Researcher: The target is the CATRA-Associated Small Protein domain-containing protein from Streptomyces: MDKWGLIERIARTERWLLVDADWLAVGEAFSLIHRARAAQDPAGVRAALAALEPLEQKQPRRVTNTLGPGVHSISDELNERRSALIVEVSGDPDEHREPPAREAAR

The starting binder is a nanobody, numbered sequentially along its chain: EVQLVESGGGLVQPGGSLRLSCAASGFTLSDYEMHWVRQAPGKGLEWIGRITPEGNLLYAPSLKSLVTISRDNSKNTLYLQMNSLRAEDTATYYCVRFGDYGGVVLFDHWGQGTTVTVSS

In silico complex, binder last:
């Protein structure tokens, strides 16, 4: 997995709407990404991304004016952690410095 | 073509203040989330803060009381005001553009950086 895919997955979380317990899981995934990268452990990074996937599936397809009880946006504190992690990942070596095409065709 | 050019770096004494500029061309600055990052010698990249198109600000907690991000849309220029500078603030400072394409944020453009040296 290249750094651009990782950055995109971390960046997406800013727009999520989740309850507190799920936001804690997002925070744990960010911590795991940081630790796994420091240990040069790509399996740990993949595990953290896999933990994020079910949380993303909870997102509505469109904005509604009614949120479930306890559902809210990312806190400033967690968003600071998200932003710091994105910058940390941005410094990884990559043979190609240009971001991947936004649209992928098979 | 998109360009970001930082300026305003240099040698400054501890306790001093400095304002960095990032002149943008090839795009409208206020359409993009813009970040400041720095890299101290021998260290990794450190996030400083960002401003969204809506003007919402976020800062690294350790720097929040020491820095201010602003922009002047008529000059298409982003600013970083730094106060109470210390030796640990010695770094190369970059402005960075993030694209936001329907929830996909792509890290797409960096300036060349401007170097700040804080020394007696």
């Amino acid at each position: 997995m290249d750094k651009w895919g990782l950055i995109e997955r971390i960046a997406r979380t800013e727009r999520w709407l989740l309850v507190d317990a799920d936001w804690l899981a997002v925070g744990e995934a960010f911590s795991l990404i940081h630790r796994a990268r420091a240990a040069q452990d790509p399996a740990g990074v993949r595990a953290a991304l896999a933990a994020l996937e079910p949380l993303e599936q909870k997102q509505p397809r469109r904005v509604t004016n009614t949120l479930g009880p306890g559902v809210h946006s990312i806190s400033d504190e967690l968003n600071e952690r998200r932003s710091a992690l994105i910058v940390e990942v941005s410094g990884d070596p990559d043979e190609h410095r240009e971001p991947p095409a936004r649209e992928a065709a098979r | 073509e998109v360009q970001l050019v930082e300026s305003g770096g240099g040698l400054v004494q501890p306790g001093g203040s400095l304002r960095l500029s990032c002149a943008a061309s090839g795009f409208t600055l206020s359409d993009y989330e813009m970040h400041w990052v720095r890299q101290a010698p021998g260290k990794g990249l450190e996030w400083i803060g960002r401003i969204t198109p809506e003007g919402n600000l976020l800062y690294a907690p350790s720097l929040k009381s020491l820095v201010t991000i602003s922009r002047d849309n008529s000059k298409n220029t982003l600013y970083l005001q730094m106060n109470s500078l210390r030796a640990e603030d010695t770094a190369t400072y970059y402005c960075v553009r993030f694209g936001d394409y329907g929830g996909v944020v792509l890290f797409d453009h960096w300036g060349q950086g401007t170097t700040v040296t804080v020394s007696s």

Modeller: All structures and outcomes here are computed predictions, plausible but unverified by measurement.

Researcher: The first trial is Leu58Asn, in the binder's CDR2, where leucine rests against the target's Asp76, Asn79 and Glu80. Is the variant predicted to bind more poorly than the start?

Modeller: Yes, more poorly, so the start remains the baseline. Asn58 and the backbone of binder Tyr59 hydrogen-bond to target Glu80, but packing against Asp76 and Asn79 is lost, and binder Arg50 comes near the like-charged target Arg82. Leucine's broader coverage of this helix probably matters more than the new bonds.

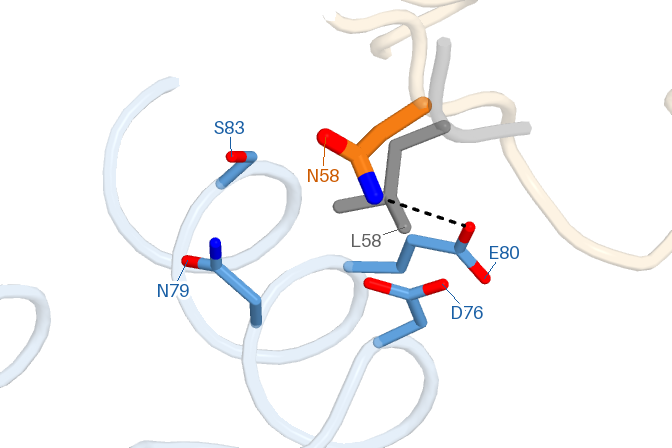
Leu58Asn, with the old side chain gray, the new one orange, and target Asp76, Asn79, Glu80 and Ser83 blue. Each close-up shows one of several predicted models, with close polar atoms joined by dashes; the text goes by what most predictions agree on, which may be fewer bonds.

Researcher: Val104His replaces a CDR3 valine that grazes target Glu8 and Arg102. Is it a predicted improvement?

Modeller: No, roughly equal, and valine stays. Histidine only brushes Glu8, so neither side chain seems to contribute much in this pose.

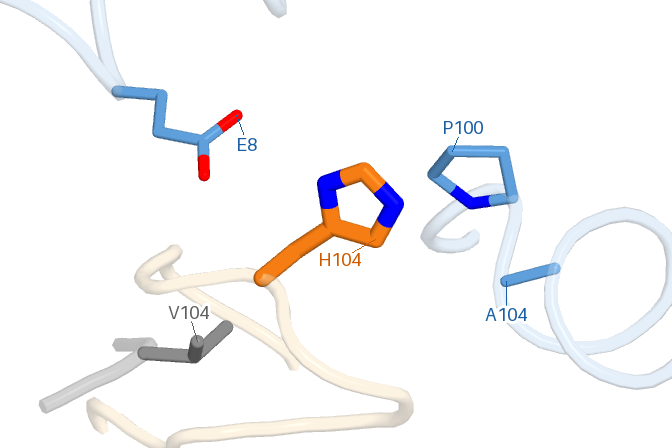
Val104His, with the old binder overlaid on the new pose, near target Glu8, Pro100 and Ala104.

Researcher: Asp100 in CDR3 forms a salt bridge with target Arg15. With Asp100Tyr, would the binder hold on more firmly?

Modeller: No, about as firmly in the prediction, so the baseline stands. Tyrosine skims target Glu14 and Arg15, while binder Tyr101 gains contact with target Ala105. The bridge appears dispensable, or its loss is offset.

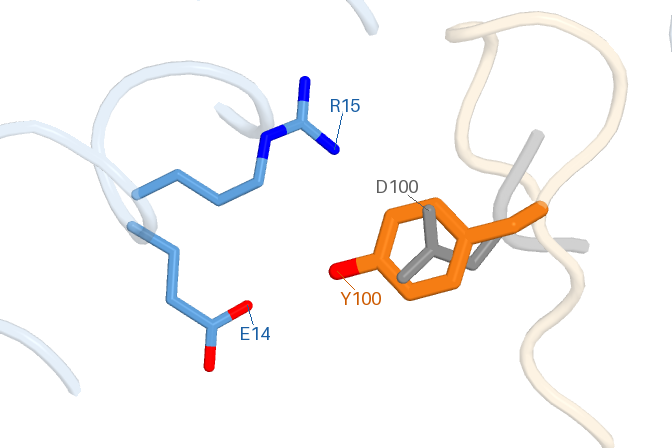
Asp100Tyr beside target Glu14 and Arg15.

Researcher: Arg50Leu replaces a CDR2 arginine that makes a salt bridge with target Glu14. Should we expect poorer binding?

Modeller: Yes, predicted binding is far poorer, and arginine stays. The variant cannot be placed reliably on the target, so its contacts are unknown. Removing the positive charge may leave binder Glu33 and target Glu14 repelling each other without compensation.

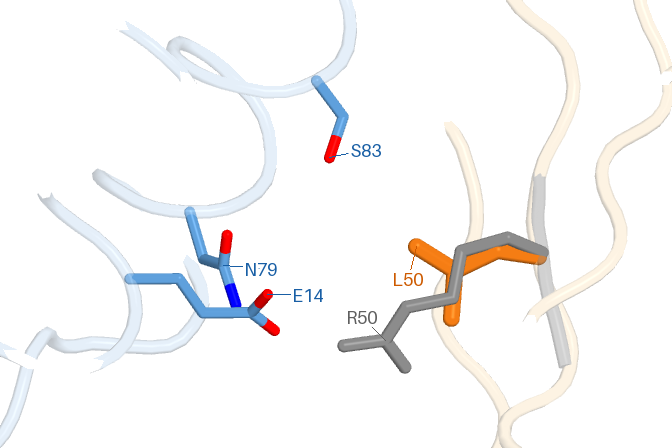
Arg50Leu, overlaid on the earlier design's pose, with target Glu14, Asn79 and Ser83.

Researcher: Tyr101 in CDR3 lies against target Arg102. Is Tyr101Leu predicted to improve on the baseline?

Modeller: Yes, an improvement, and it is carried forward. Leucine makes no consistent contact with the target, so the contacts do not explain the gain.

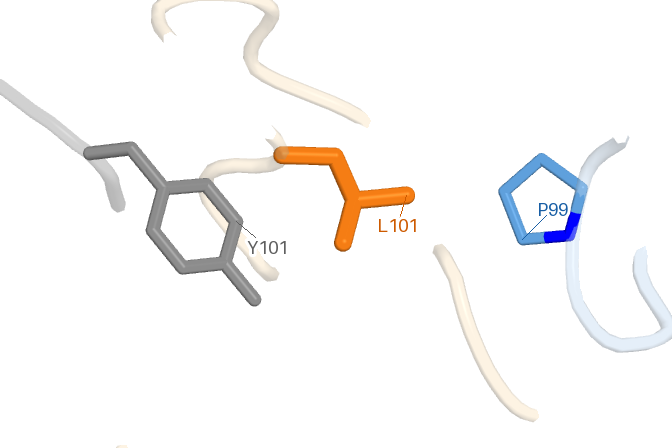
Tyr101Leu, with the old binder overlaid on the new pose, near target Pro99.

Researcher: Arg50Asn returns to the arginine paired with target Glu14. Would this variant grip more firmly than the new baseline?

Modeller: No, less firmly as modelled, so it is dropped. The binder shifts and its Tyr59 backbone hydrogen-bonds to target Glu80, but Asn50 finds no lasting partner. With both leucine and asparagine falling short, arginine's charge or reach is probably what counts.

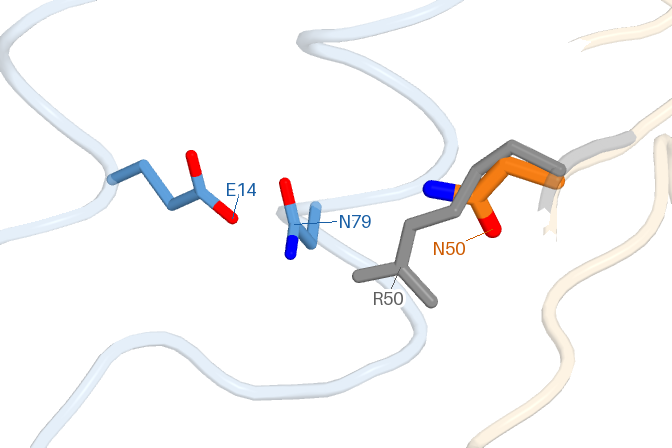
Arg50Asn with target Glu14 and Asn79.

Researcher: Glu33 in CDR1 sits close to another negative charge, target Glu14. Does Glu33Tyr weaken predicted binding?

Modeller: Yes, greatly, and glutamate stays. The pose changes, with tyrosine only grazing Glu14. Perhaps the ring is too bulky, or glutamate helps position binder Arg50. Removing an apparent repulsion does not necessarily help.

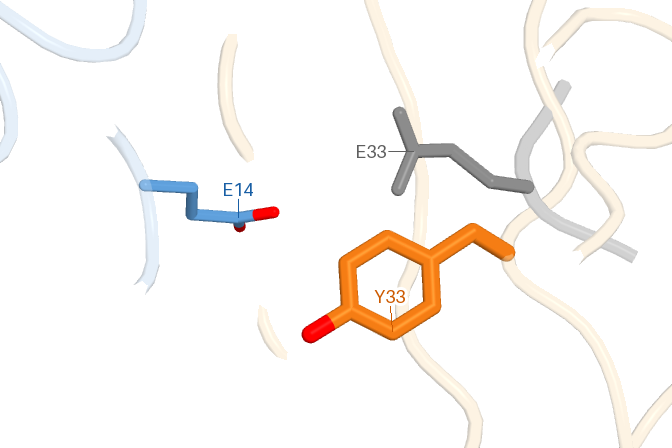
Glu33Tyr beside target Glu14.

Researcher: Phe98 in CDR3 lightly touches target Ala11. Is Phe98Trp a predicted improvement?

Modeller: Yes, and it joins Tyr101Leu in the baseline. The binder shifts, and tryptophan settles against target Ala11 and Ile86. Its larger ring plausibly spans these nonpolar helical residues better than phenylalanine can.

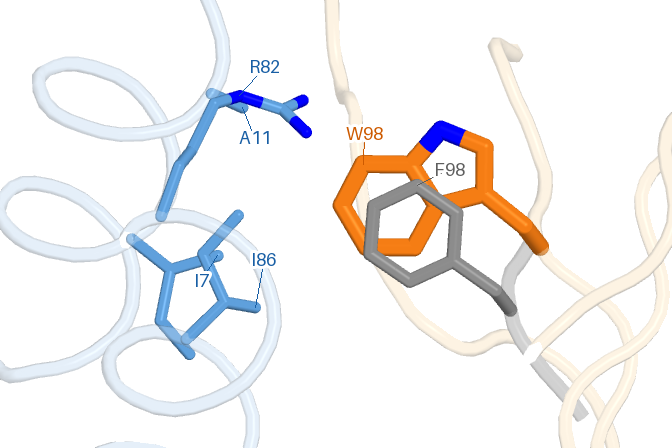
Phe98Trp among target Ile7, Ala11, Arg82 and Ile86.

Researcher: Binder Val104 now has no persistent target contact. Would Val104Ile give a firmer hold?

Modeller: No, the computed hold is about the same, so valine remains. Isoleucine brushes target Pro100 and Ala105, while binder Asp100 loses its bridge to target Arg15, again suggesting that this pairing matters little.

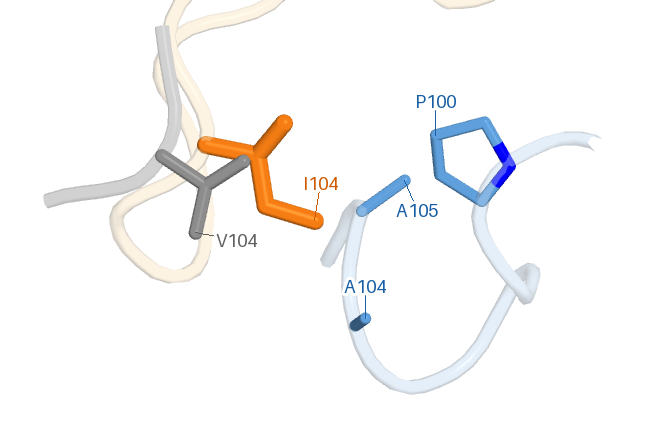
Val104Ile near target Pro100, Ala104 and Ala105.

Researcher: Val105 in CDR3 just reaches target Ile7 and Ala11. Is Val105Thr expected to bind more poorly?

Modeller: No, predicted binding is comparable, and the baseline is unchanged. Threonine sits more snugly on Ala11. It shares valine's branched shape, which may explain why the hydroxyl is tolerated.

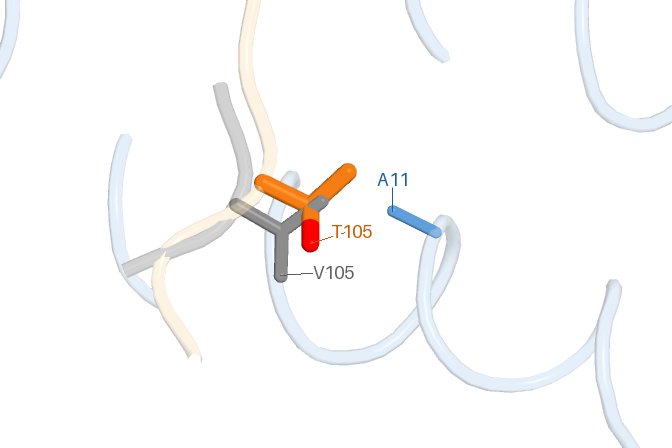
Val105Thr beside target Ala11.

Researcher: Phe107 in CDR3 presses against target Ile86 and Val87. Does the prediction make Phe107Pro an improvement?

Modeller: Yes, an improvement, and it enters the baseline. Proline keeps the Ile86 contact as the pose shifts. Binder Trp98 trades target Ala11 for Ser83, and binder Val104 closes onto target Glu8 and Ala11. The salt bridges from binder Arg50 and Asp100 both disappear. Removing the rigid aromatic side chain may let the loop seat better against the helices.

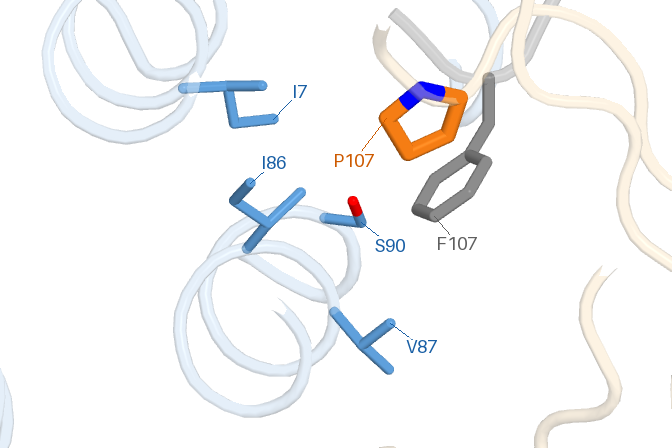
Phe107Pro with target Ile7, Ile86, Val87 and Ser90.

Researcher: Binder Val105 now skims only target Ala11. With Val105Tyr, would the binder hold more firmly?

Modeller: No, about as firmly as modelled, so valine stays. Tyrosine grazes target Ala11 and Arg15. Binder Pro61 gains contact with target Glu80, while binder Val104 loses target Glu8. Position 105 seems peripheral enough to accept different sizes.

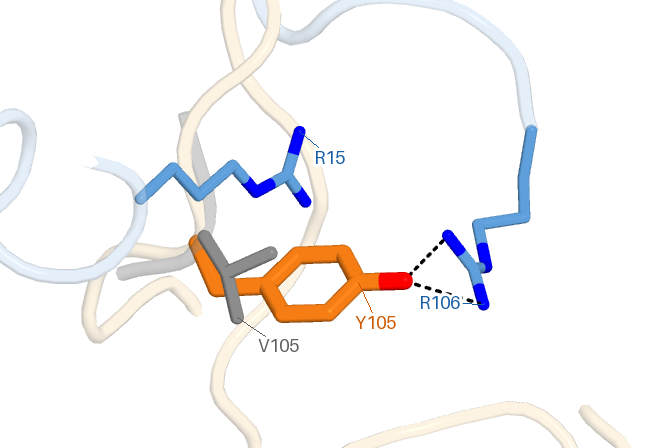
Val105Tyr near target Arg15 and Arg106.

Researcher: Leu106 in CDR3 leans on target Ile7 and Glu8. Is Leu106His predicted to bind more poorly?

Modeller: No, comparably, and leucine is retained. In a shifted pose, histidine only brushes Ile7, but binder Asp100 regains its bridge to target Arg15. These changes may cancel.

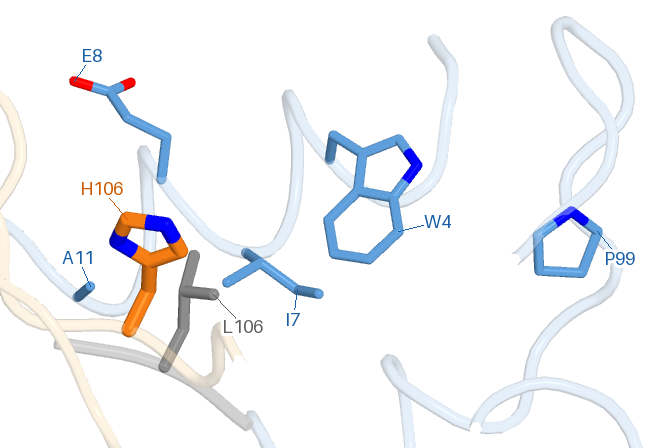
Leu106His with target Trp4, Ile7, Glu8 and Ala11.

Researcher: Binder Pro107 rests on target Ile86. Is Pro107Met a predicted improvement?

Modeller: No, roughly equal, so proline stays. Methionine reaches target Trp4, Ile86, Val87 and Ser90, and binder Leu106 gains packing, but binder Leu45, Trp98 and Val104 each lose some. Since flexible methionine does as well, the earlier gain probably owes more to removing phenylalanine than to proline's stiff backbone.

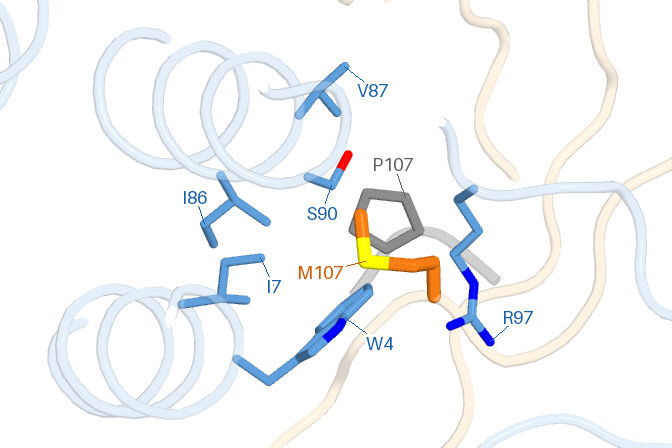
Pro107Met among target Trp4, Ile7, Ile86, Val87, Ser90 and Arg97.

Researcher: Binder Asp100 has no stable target partner in this baseline. Would Asp100Arg tighten the hold?

Modeller: No, the predicted hold is much as before, and aspartate remains. Arginine lies near the like-charged target Arg15, and binder Val104 loses its packing on target Glu8. Tolerating a reversal suggests that charge here matters little.

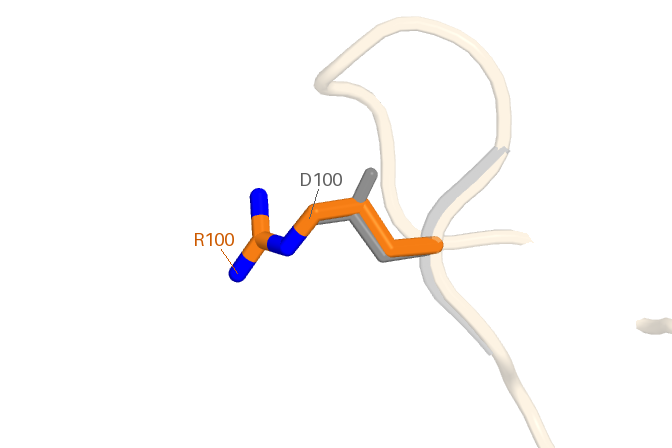
Asp100Arg, with the old binder overlaid on the new pose and no target residue close enough to draw.

Researcher: Asp108 in CDR3 also lacks a regular target contact. Does Asp108Ile weaken predicted binding?

Modeller: No, it is comparable, and the baseline stands. Isoleucine does not engage the target either, which likely explains the indifference.

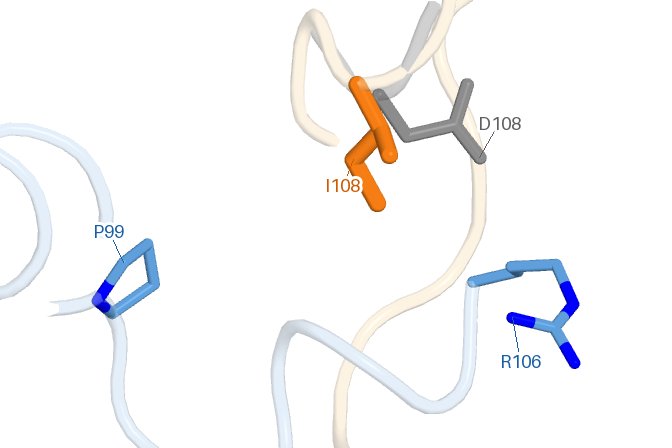
Asp108Ile with target Pro99 and Arg106.

Researcher: Which design is best overall?

Modeller: The Phe98Trp/Tyr101Leu/Phe107Pro variant, which is predicted to bind far better than the start and has a confidently modelled interface: EVQLVESGGGLVQPGGSLRLSCAASGFTLSDYEMHWVRQAPGKGLEWIGRITPEGNLLYAPSLKSLVTISRDNSKNTLYLQMNSLRAEDTATYYCVRWGDLGGVVLPDHWGQGTTVTVSS

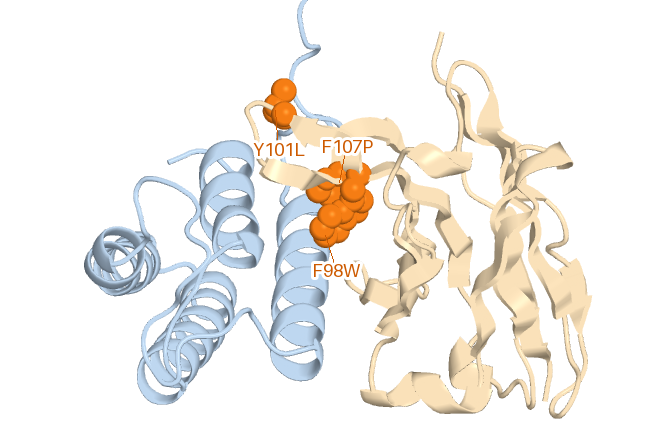
The final complex, target pale blue and binder pale orange, with Phe98Trp/Tyr101Leu/Phe107Pro as orange spheres.

Researcher: What does this target want from a binder?

Modeller: The predictions favor nonpolar packing across its helices. The binder's framework residues Val37, Leu45 and Trp47 gather around target Val87, and its Trp110 meets target Ser90. Binder Leu58 covers target Asp76, Asn79 and Glu80, with binder Lys64 supplying a positive partner for Glu80.

In CDR3, they favor tryptophan at 98 and proline or methionine at 107 against target Ile86, with binder Val104 and Leu106 covering the helix around target Glu8. The binder's Gly103 backbone hydrogen-bonds to target Arg15. Leucine is preferred to tyrosine at binder position 101, for unclear reasons, while the replacements tried at 100, 104, 105, 106 and 108 make little difference.

They disfavor asparagine at binder position 58, tyrosine at 33, and leucine or asparagine at 50. Keeping Glu33 and Arg50 is the safer reading, although neither is varied in the final pose, where Arg50 no longer bridges to target Glu14.